# Substitutions in a minibinder against ParM

The target is chromosome segregation protein ParM, or possibly one domain of it: MNKKNRLSKNQKDALFILALLESKNKTNPVAVTKVRSMVESTRAGVLDPSNFRKGIHMLASRGLIEVGRYKDLSLAMKLTSLGRHDAAKIYRERTGEQLDIKNTEDEQITIFDNKEGLHHDI

The starting binder has 68 residues: SEEEFEEEMLRDMAELEPPENFEALRAEFRAAREAARASGDPYSPDAKRMYRLLAKFVRAYLEKHPDQ

Backbone model:
């Protein structure tokens, strides 16, 4: 439990990028390769694609993201409600600023944000 | 295919800002990145400055590539 809760620098950077994209109304899944390129911009080199993908799948196994594929079979991902909460915390830790995202509180929003067939007005 | 996303982001920023602002932001980002690497601390003041500038560059990118 304790060791499985640690996030690598790459995983934290990926969550940071996903939260930033969502704060700018990018609500569709995002290509894993695009997120990797954005993380690479914070480094003086390239990231190994296999190691980065492994970290992404671990985020998914922890329930922080959902992973899927586009029509061309390339990987895409998006935050879950749990991942969005963690990503907002990481954004604040990394920038010292609050991120403007929809799920900054865990009141009733998480119940209705992801439920199909329910109206968010209720 | 795009070879370096950093170059694309900086190019996109240059199209959205006057050239003098672009050069200043580029220099500031690269200096903050180098200082953050030297410290090794992703929570240092220099690292925070780098991540705030990255957020600016991502905004410019999204404005140029709204379907990305």
């Amino acid at each position: 439990m304790n060791k499985k809760n640690r996030l690598s620098k790459n995983q934290k950077d990926a969550l940071f990028i996903l939260a930033l994209l969502e704060s700018k109304n990018k609500t569709n899944p995002v290509a894993v390769t695009k997120v990797r390129s954005m993380v690479e911009s914070t480094r003086a080199g390239v990231l190994d694609p296999s190691n980065f993908r492994k970290g992404i799948h671990m985020l998914a196994s922890r329930g922080l993201i959902e992973v899927g594929r586009y029509k061309d079979l390339s990987l895409a991902m998006k935050l879950t409600s749990l991942g969005r909460h963690d990503a907002a915390k990481i954004y604040r830790e990394r920038t010292g600023e609050q991120l403007d995202i929809k799920n900054t509180e865990d009141e009733q929003i998480t119940i209705f944000d992801n439920k199909e067939g329910l109206h968010h007005d209720i | 295919s795009e070879e370096e996303f950093e170059e694309e982001m900086l190019r996109d920023m240059a199209e959205l800002e006057p050239p003098e602002n672009f050069e200043a932001l580029r220099a500031e980002f690269r200096a903050a990145r180098e200082a953050a690497r030297a410290s090794g601390d992703p929570y240092s003041p220099d690292a925070k400055r780098m991540y705030r500038l990255l957020a600016k560059f991502v905004r410019a990118y999204l404005e140029k590539h709204p379907d990305q």

The site is largely helical. Binder helix 3 runs from target R94 and T95 past F16, L20 and L21, while helices 1 and 2 meet the target between K34 and R43.

All structures and binding outcomes here are computational judgments, not measurements. Each trial modifies the reference, meaning the best design so far.

## Trial 1: Y61L

Binder Y61, in helix 3, grazes target K34 and M38. Which binds more strongly, the Y61L variant or the reference?

Prediction: The reference. L61 makes no steady contact, and binder F5 and Y43 lose contacts with target S37 and K12. Leucine may be too short here.

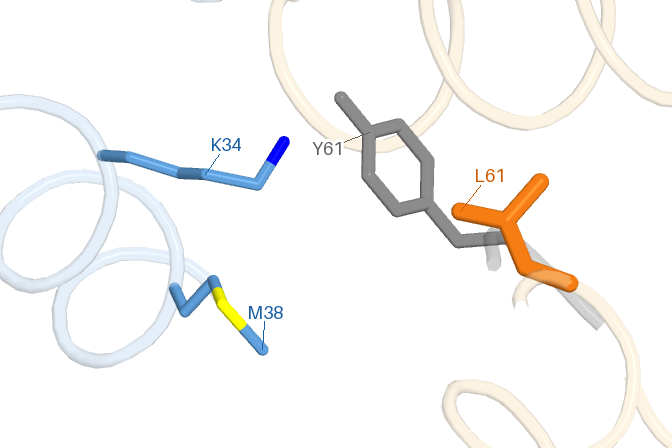
Y61L near target K34 and M38, with the old side chain gray, the new one orange and target residues blue. The close-ups each come from a single predicted structure, whose polar contacts are dashed; the discussion ignores those that don't recur across predictions.

## Trial 2: K48W, Y51N, L54S

In binder helix 3, K48 lies against target R94 and T95, Y51 touches F16 and hydrogen-bonds to D13 and R94, and L54 skims the patch around M38. Is the variant's binding tighter or looser?

Prediction: Much looser, with no reliable placement on the target. Shrinking Y51 and L54 plausibly removes packing surface, though no substitution is tested separately.

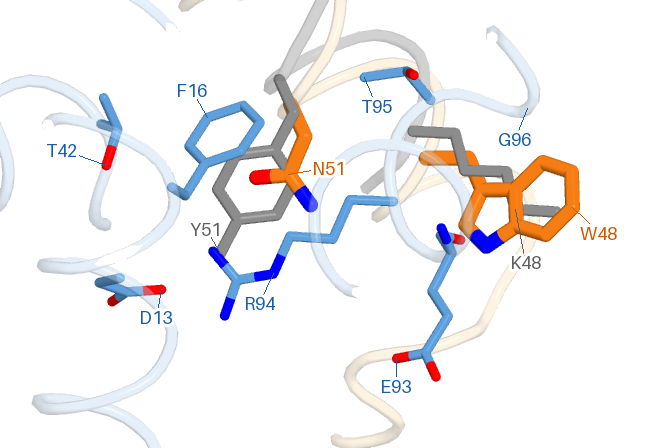
Y51N and K48W with target D13, F16, R94 and T95.

## Trial 3: F5I, K48R, L54I

Binder F5, in helix 1, rests on target K34, S37 and M38, while K48 and L54 sit as before. Do these substitutions impair binding?

Prediction: Yes, severely. I5 keeps only target S37 and R48 only T95. I54 meets target F16 and T42, but binder Y51 loses its bond to D13. Removing the F5 ring is one possible cause.

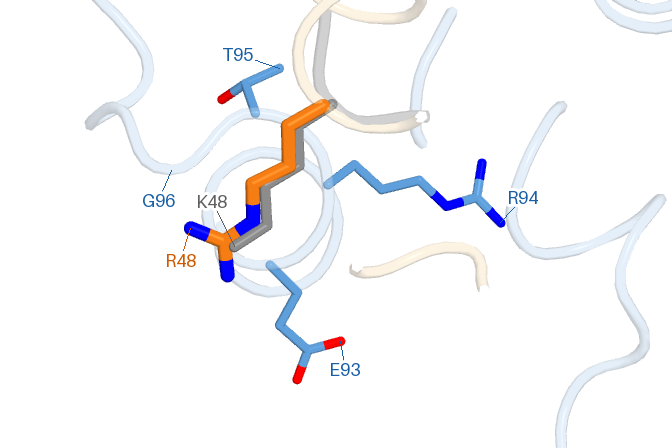
K48R beside target R94 and T95.

## Trial 4: R37L, Y51W, Q68D

Binder R37, in helix 2, brushes target A44, Y51 bonds to D13 and R94, and terminal Q68 grazes K26 and K34. Could these substitutions weaken the interaction?

Prediction: Unlikely; it should stay similar, and the reference stands. W51 gives up the hydrogen bonds but packs against target D13, F16, T42 and R94. L37 settles on target A44, and D68 forms a salt bridge with K34. Gains and losses may cancel.

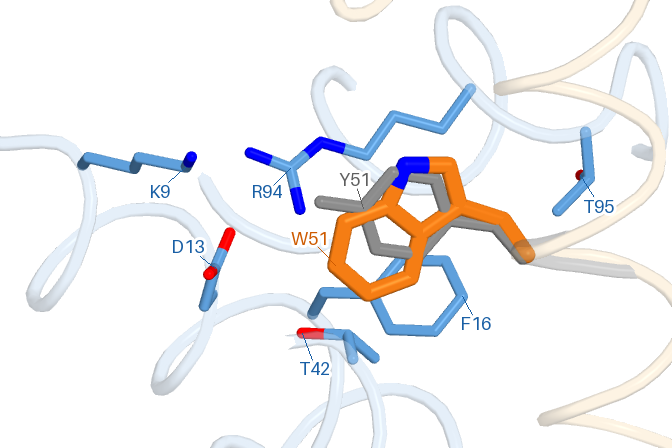
Y51W among target D13, F16, T42 and R94.

## Trial 5: E2R

Binder E2, in helix 1, has no lasting target contact. How does E2R rank against the reference?

Prediction: They look equivalent, so E2R is not kept. R2 reaches target E40 and S41 and hydrogen-bonds to the backbone of R43 and A44. Binder Y43 and K48 lose contacts, perhaps offsetting that gain.

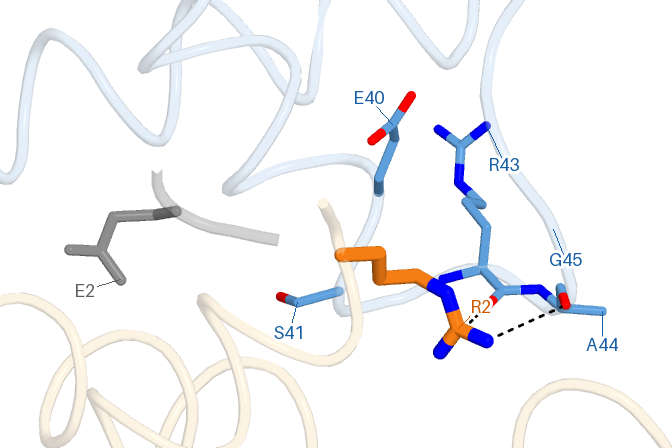
E2R near target E40, S41, R43 and A44, with the old binder overlaid on the new pose.

## Trial 6: E2R, A55G, R59E

Binder E2 and R59 make no steady contact, while A55, in helix 3, touches target L20. Does the variant hold the target more tightly or more loosely?

Prediction: More tightly, and it becomes the reference. R2 again bonds to the target backbone, and E59 forms a salt bridge with target K24. G55 only grazes target L20, which binder L54 now packs against. Since E2R alone is neutral, the new charge pair or closer packing probably contributes.

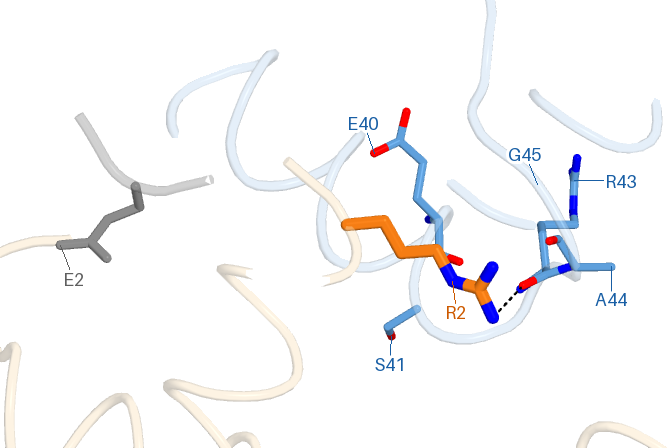
E2R near target E40, R43 and A44, with the old binder superimposed on the new pose.

## Trial 7: F5L, K48G, E59I

Binder F5 covers target K34, S37 and M38, K48 now just brushes E93 and R94, and E59 pairs with K24. Does binding suffer?

Prediction: Yes, badly, and no dependable pose emerges. The ring and the salt bridge are removed together, and glycine may loosen helix 3.

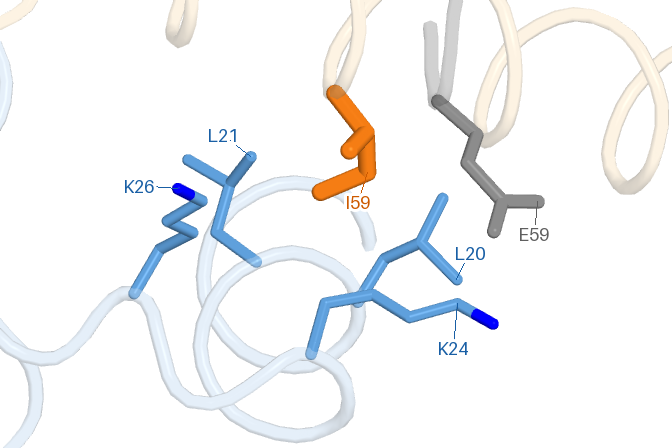
E59I near target L20, L21 and K24.

## Trial 8: G55W

Binder G55 lightly touches target L20 and K24. Could G55W weaken the interaction?

Prediction: Yes, it likely weakens it greatly, leaving the binder's position uncertain. Alanine and glycine both fit here, so tryptophan probably overcrowds the spot where helix 3 passes the target.

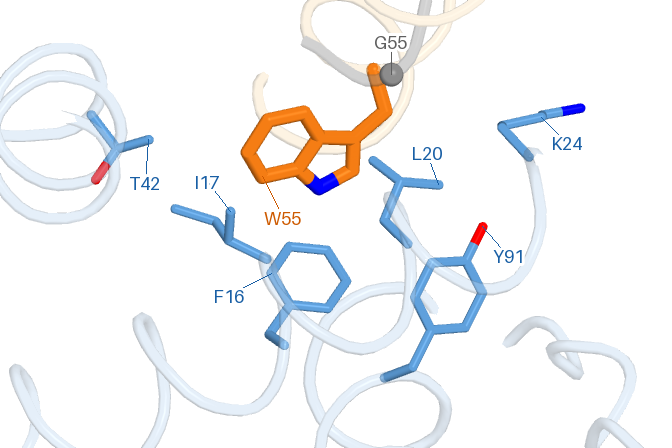
G55W with target F16, I17, L20 and K24.

## Trial 9: F5R

Binder F5 lies across target K34, S37 and M38. Which is the stronger binder, the F5R variant or the reference?

Prediction: The reference, by far. R5 finds no stable contact, and new contacts elsewhere do not compensate. The ring probably suits methionine and the hydrocarbon stem of lysine, whereas arginine brings positive charge near target K34.

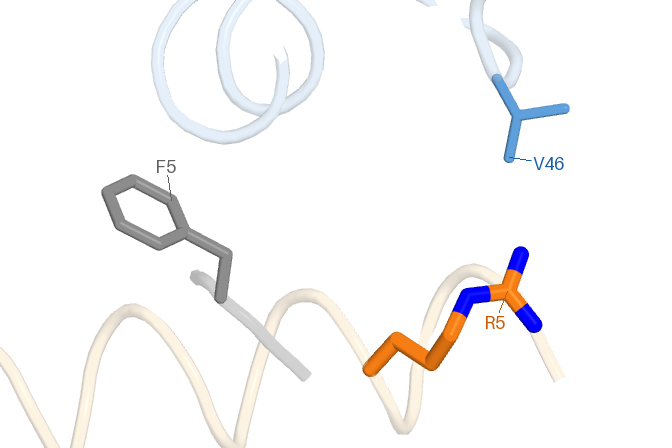
F5R and target V46, with the old binder overlaid on the new pose.

## Trial 10: R2S, F5Y, Y51K

Binder R2 bonds to the backbone of target R43 and A44, F5 covers M38, and Y51 meets F16 and R94. Does the grip tighten or loosen?

Prediction: It loosens drastically, with no trustworthy pose. Lysine at 51 could repel target R94, but the other substitutions may also matter.

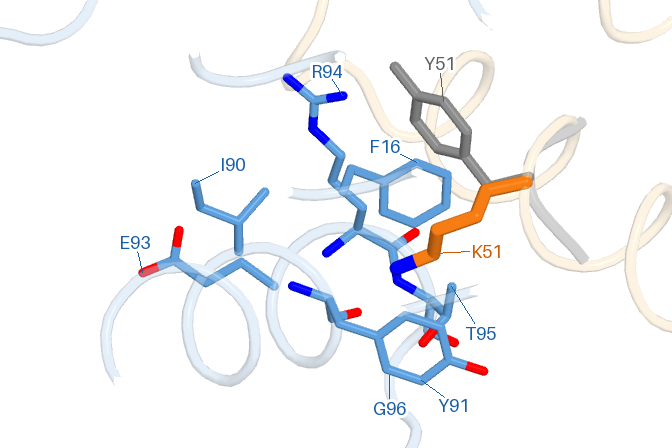
Y51K near target F16 and R94, with the variant overlaid on the earlier pose.

## Trial 11: M50L

Binder M50, in helix 3, rests against target T42. Does M50L impair binding?

Prediction: Yes, it does. L50 still touches target T42, but binder Y51 loses its hydrogen bond to R94, and R52 its packing against T95. Branched leucine may shift the helix where flexible methionine adapts.

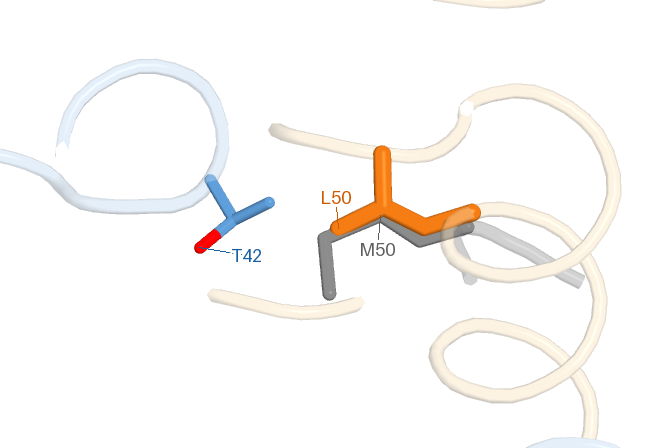
M50L beside target T42.

## Trial 12: P42I, R52G, L62E

Binder loop residue P42 grazes target R94. In helix 3, R52 bonds to the backbone of target T95, and L62 contacts L21 and K24. Might the substitutions weaken the interaction?

Prediction: Yes, very much, and the binder has no convincing placement. Glycine cannot supply the arginine's hydrogen bond, and glutamate seems a poor partner for target L21.

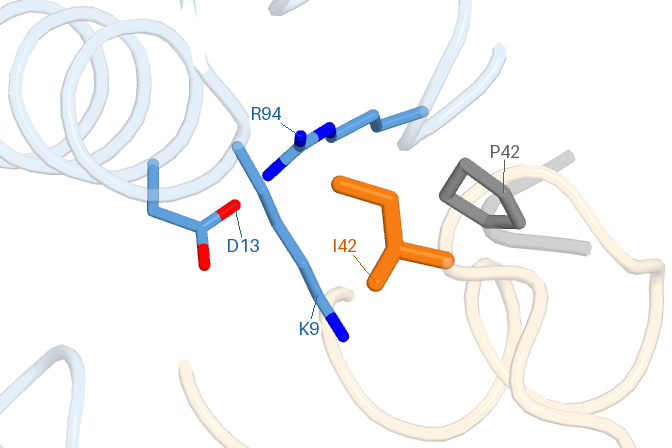
P42I near target K9, D13 and R94, with the variant laid over the earlier pose.

## Trial 13: L54F

Binder L54 packs against target L20. How does L54F compare with the reference?

Prediction: The variant appears stronger and becomes the reference. F54 contacts target I17, L20, M38, S41 and T42, and binder E6 gains a hydrogen bond to S41. The larger ring probably fills a mostly hydrophobic hollow that leucine leaves partly empty.

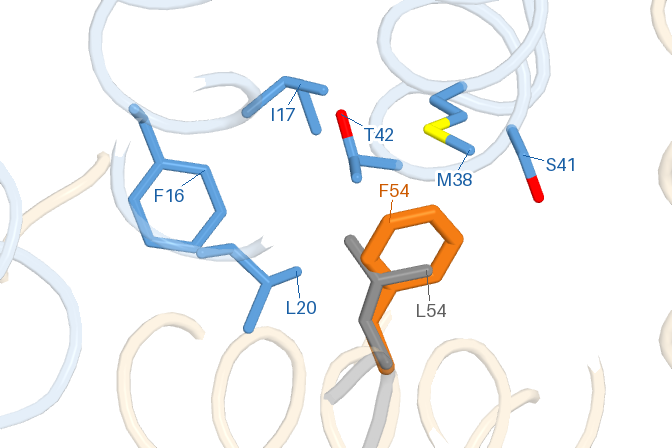
L54F among target I17, L20, M38, S41 and T42.

## Trial 14: S1G, R26K, P42V

Binder S1 brushes target S37 and E40, R26 in helix 2 has no steady contact, and P42 now rests on R94. Is binding tighter or looser?

Prediction: Tighter, so all three substitutions carry forward. V42 still meets target R94, G1 skims S37, and binder K26 stays unengaged. The contacts do not explain the gain.

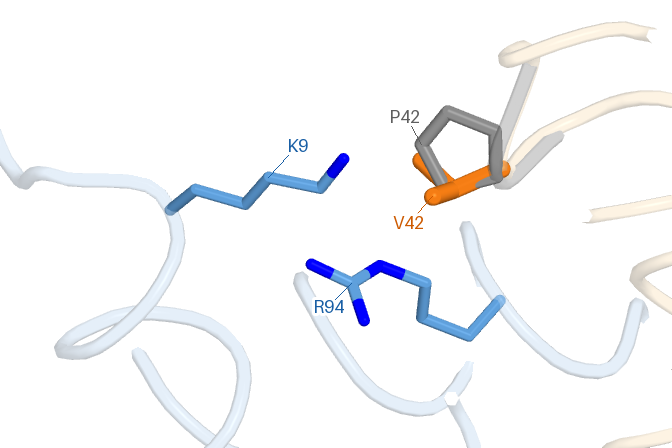
P42V with target K9 and R94.

## Trial 15: Y43F, K48A, F54Q

Binder loop residue Y43 touches target E93, K48 touches T95, and F54 occupies the patch between I17 and M38. Is binding impaired?

Prediction: Yes, heavily, and no reliable complex is modelled. Polar glutamine in a hydrophobic patch is a likely contributor, though it is not tested alone.

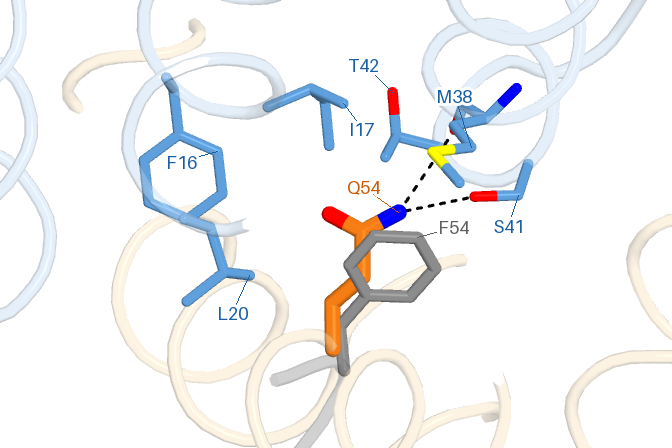
F54Q among target I17, L20, M38 and T42.

## Trial 16: E6R, E59M, L62A

Binder E6, in helix 1, now only grazes target S41, E59 pairs with K24, and L62 leans on L21 and K24. Could the interaction weaken?

Prediction: Yes, probably by a lot. R6 bonds to the backbone of target E40 and M59 packs against L20 and K24, but the salt bridge is gone and A62 no longer reaches L21. Those losses may outweigh the additions.

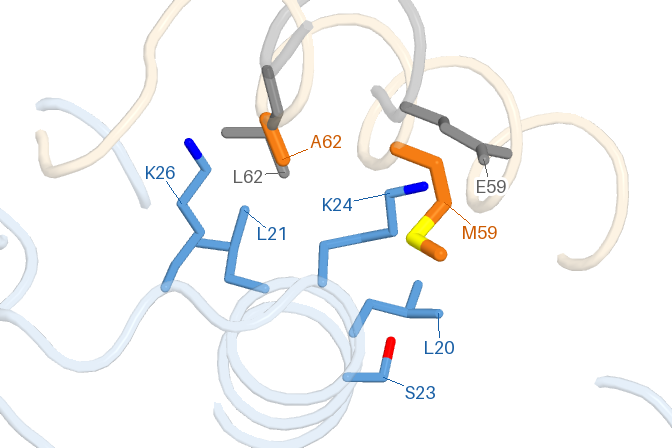
L62A and E59M near target L20, L21, K24 and K26.

## Trial 17: R2T, F5R, K48E

Binder R2 lies along target E40, S41 and A44, F5 against K34 and M38, and K48 against T95. Which binds more strongly, variant or reference?

Prediction: The reference, by a wide margin. T2 moves to target G45 and V46, E48 keeps T95, and R5 forms a salt bridge with E40. As F5R alone suggests, losing the ring's packing may be enough to explain the drop.

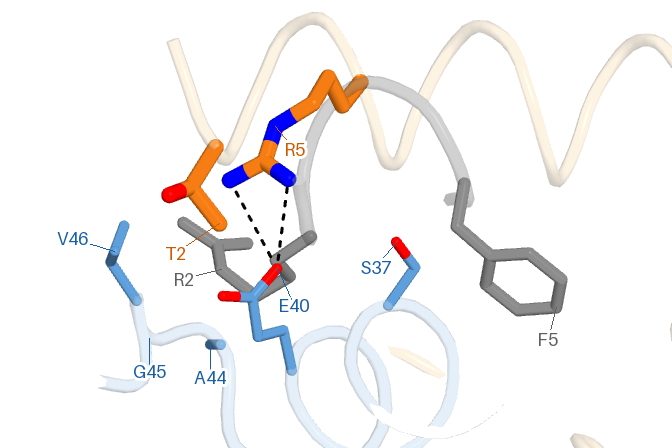
R2T and F5R near target E40, G45 and V46, with the old binder overlaid on the new pose.

## Trial 18: K56I

Binder K56, in helix 3, makes no steady target contact. Does K56I tighten or loosen binding?

Prediction: It loosens it. I56 also stays clear of the target, and binder V42 loses contact with target R94. The contacts offer no clear cause.

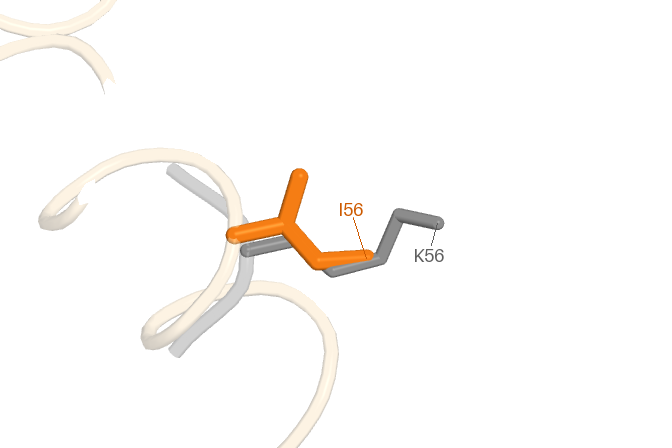
K56I, with no target residue close enough to be drawn.

## What this target wants from a binder

The best design comes from trial 14 and carries S1G, E2R, R26K, P42V, L54F, A55G and R59E. It is predicted to bind far better than the start, with a confidently modelled interface.

Its sequence is: GREEFEEEMLRDMAELEPPENFEALKAEFRAAREAARASGDVYSPDAKRMYRLFGKFVEAYLEKHPDQ

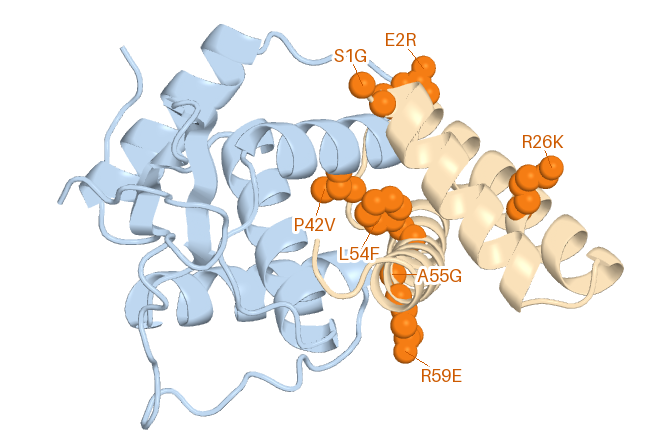
The final complex, with the target pale blue, the binder pale orange and side chains that differ from the start as orange spheres.

The predictions favor a hydrophobic center, with binder F54 against target I17, L20, M38 and T42, and F5 against K34 and M38. Single substitutions support both phenylalanines, and also favor M50 over leucine, Y61 over leucine, K56 over isoleucine, and a small residue at 55.

Grouped substitutions give less certain support to an aromatic at 51 facing target F16 and R94, glutamate at 59 opposite K24, and leucine at 62 against L21. In the final model, binder R33 and R52 also hydrogen-bond to the target backbone at S41 and T95.

The predictions argue against bulk at binder position 55, charge at 5, and small or polar residues at 51 and 54. They also caution against trading hydrophobic packing for new polar contacts at the edge of the site.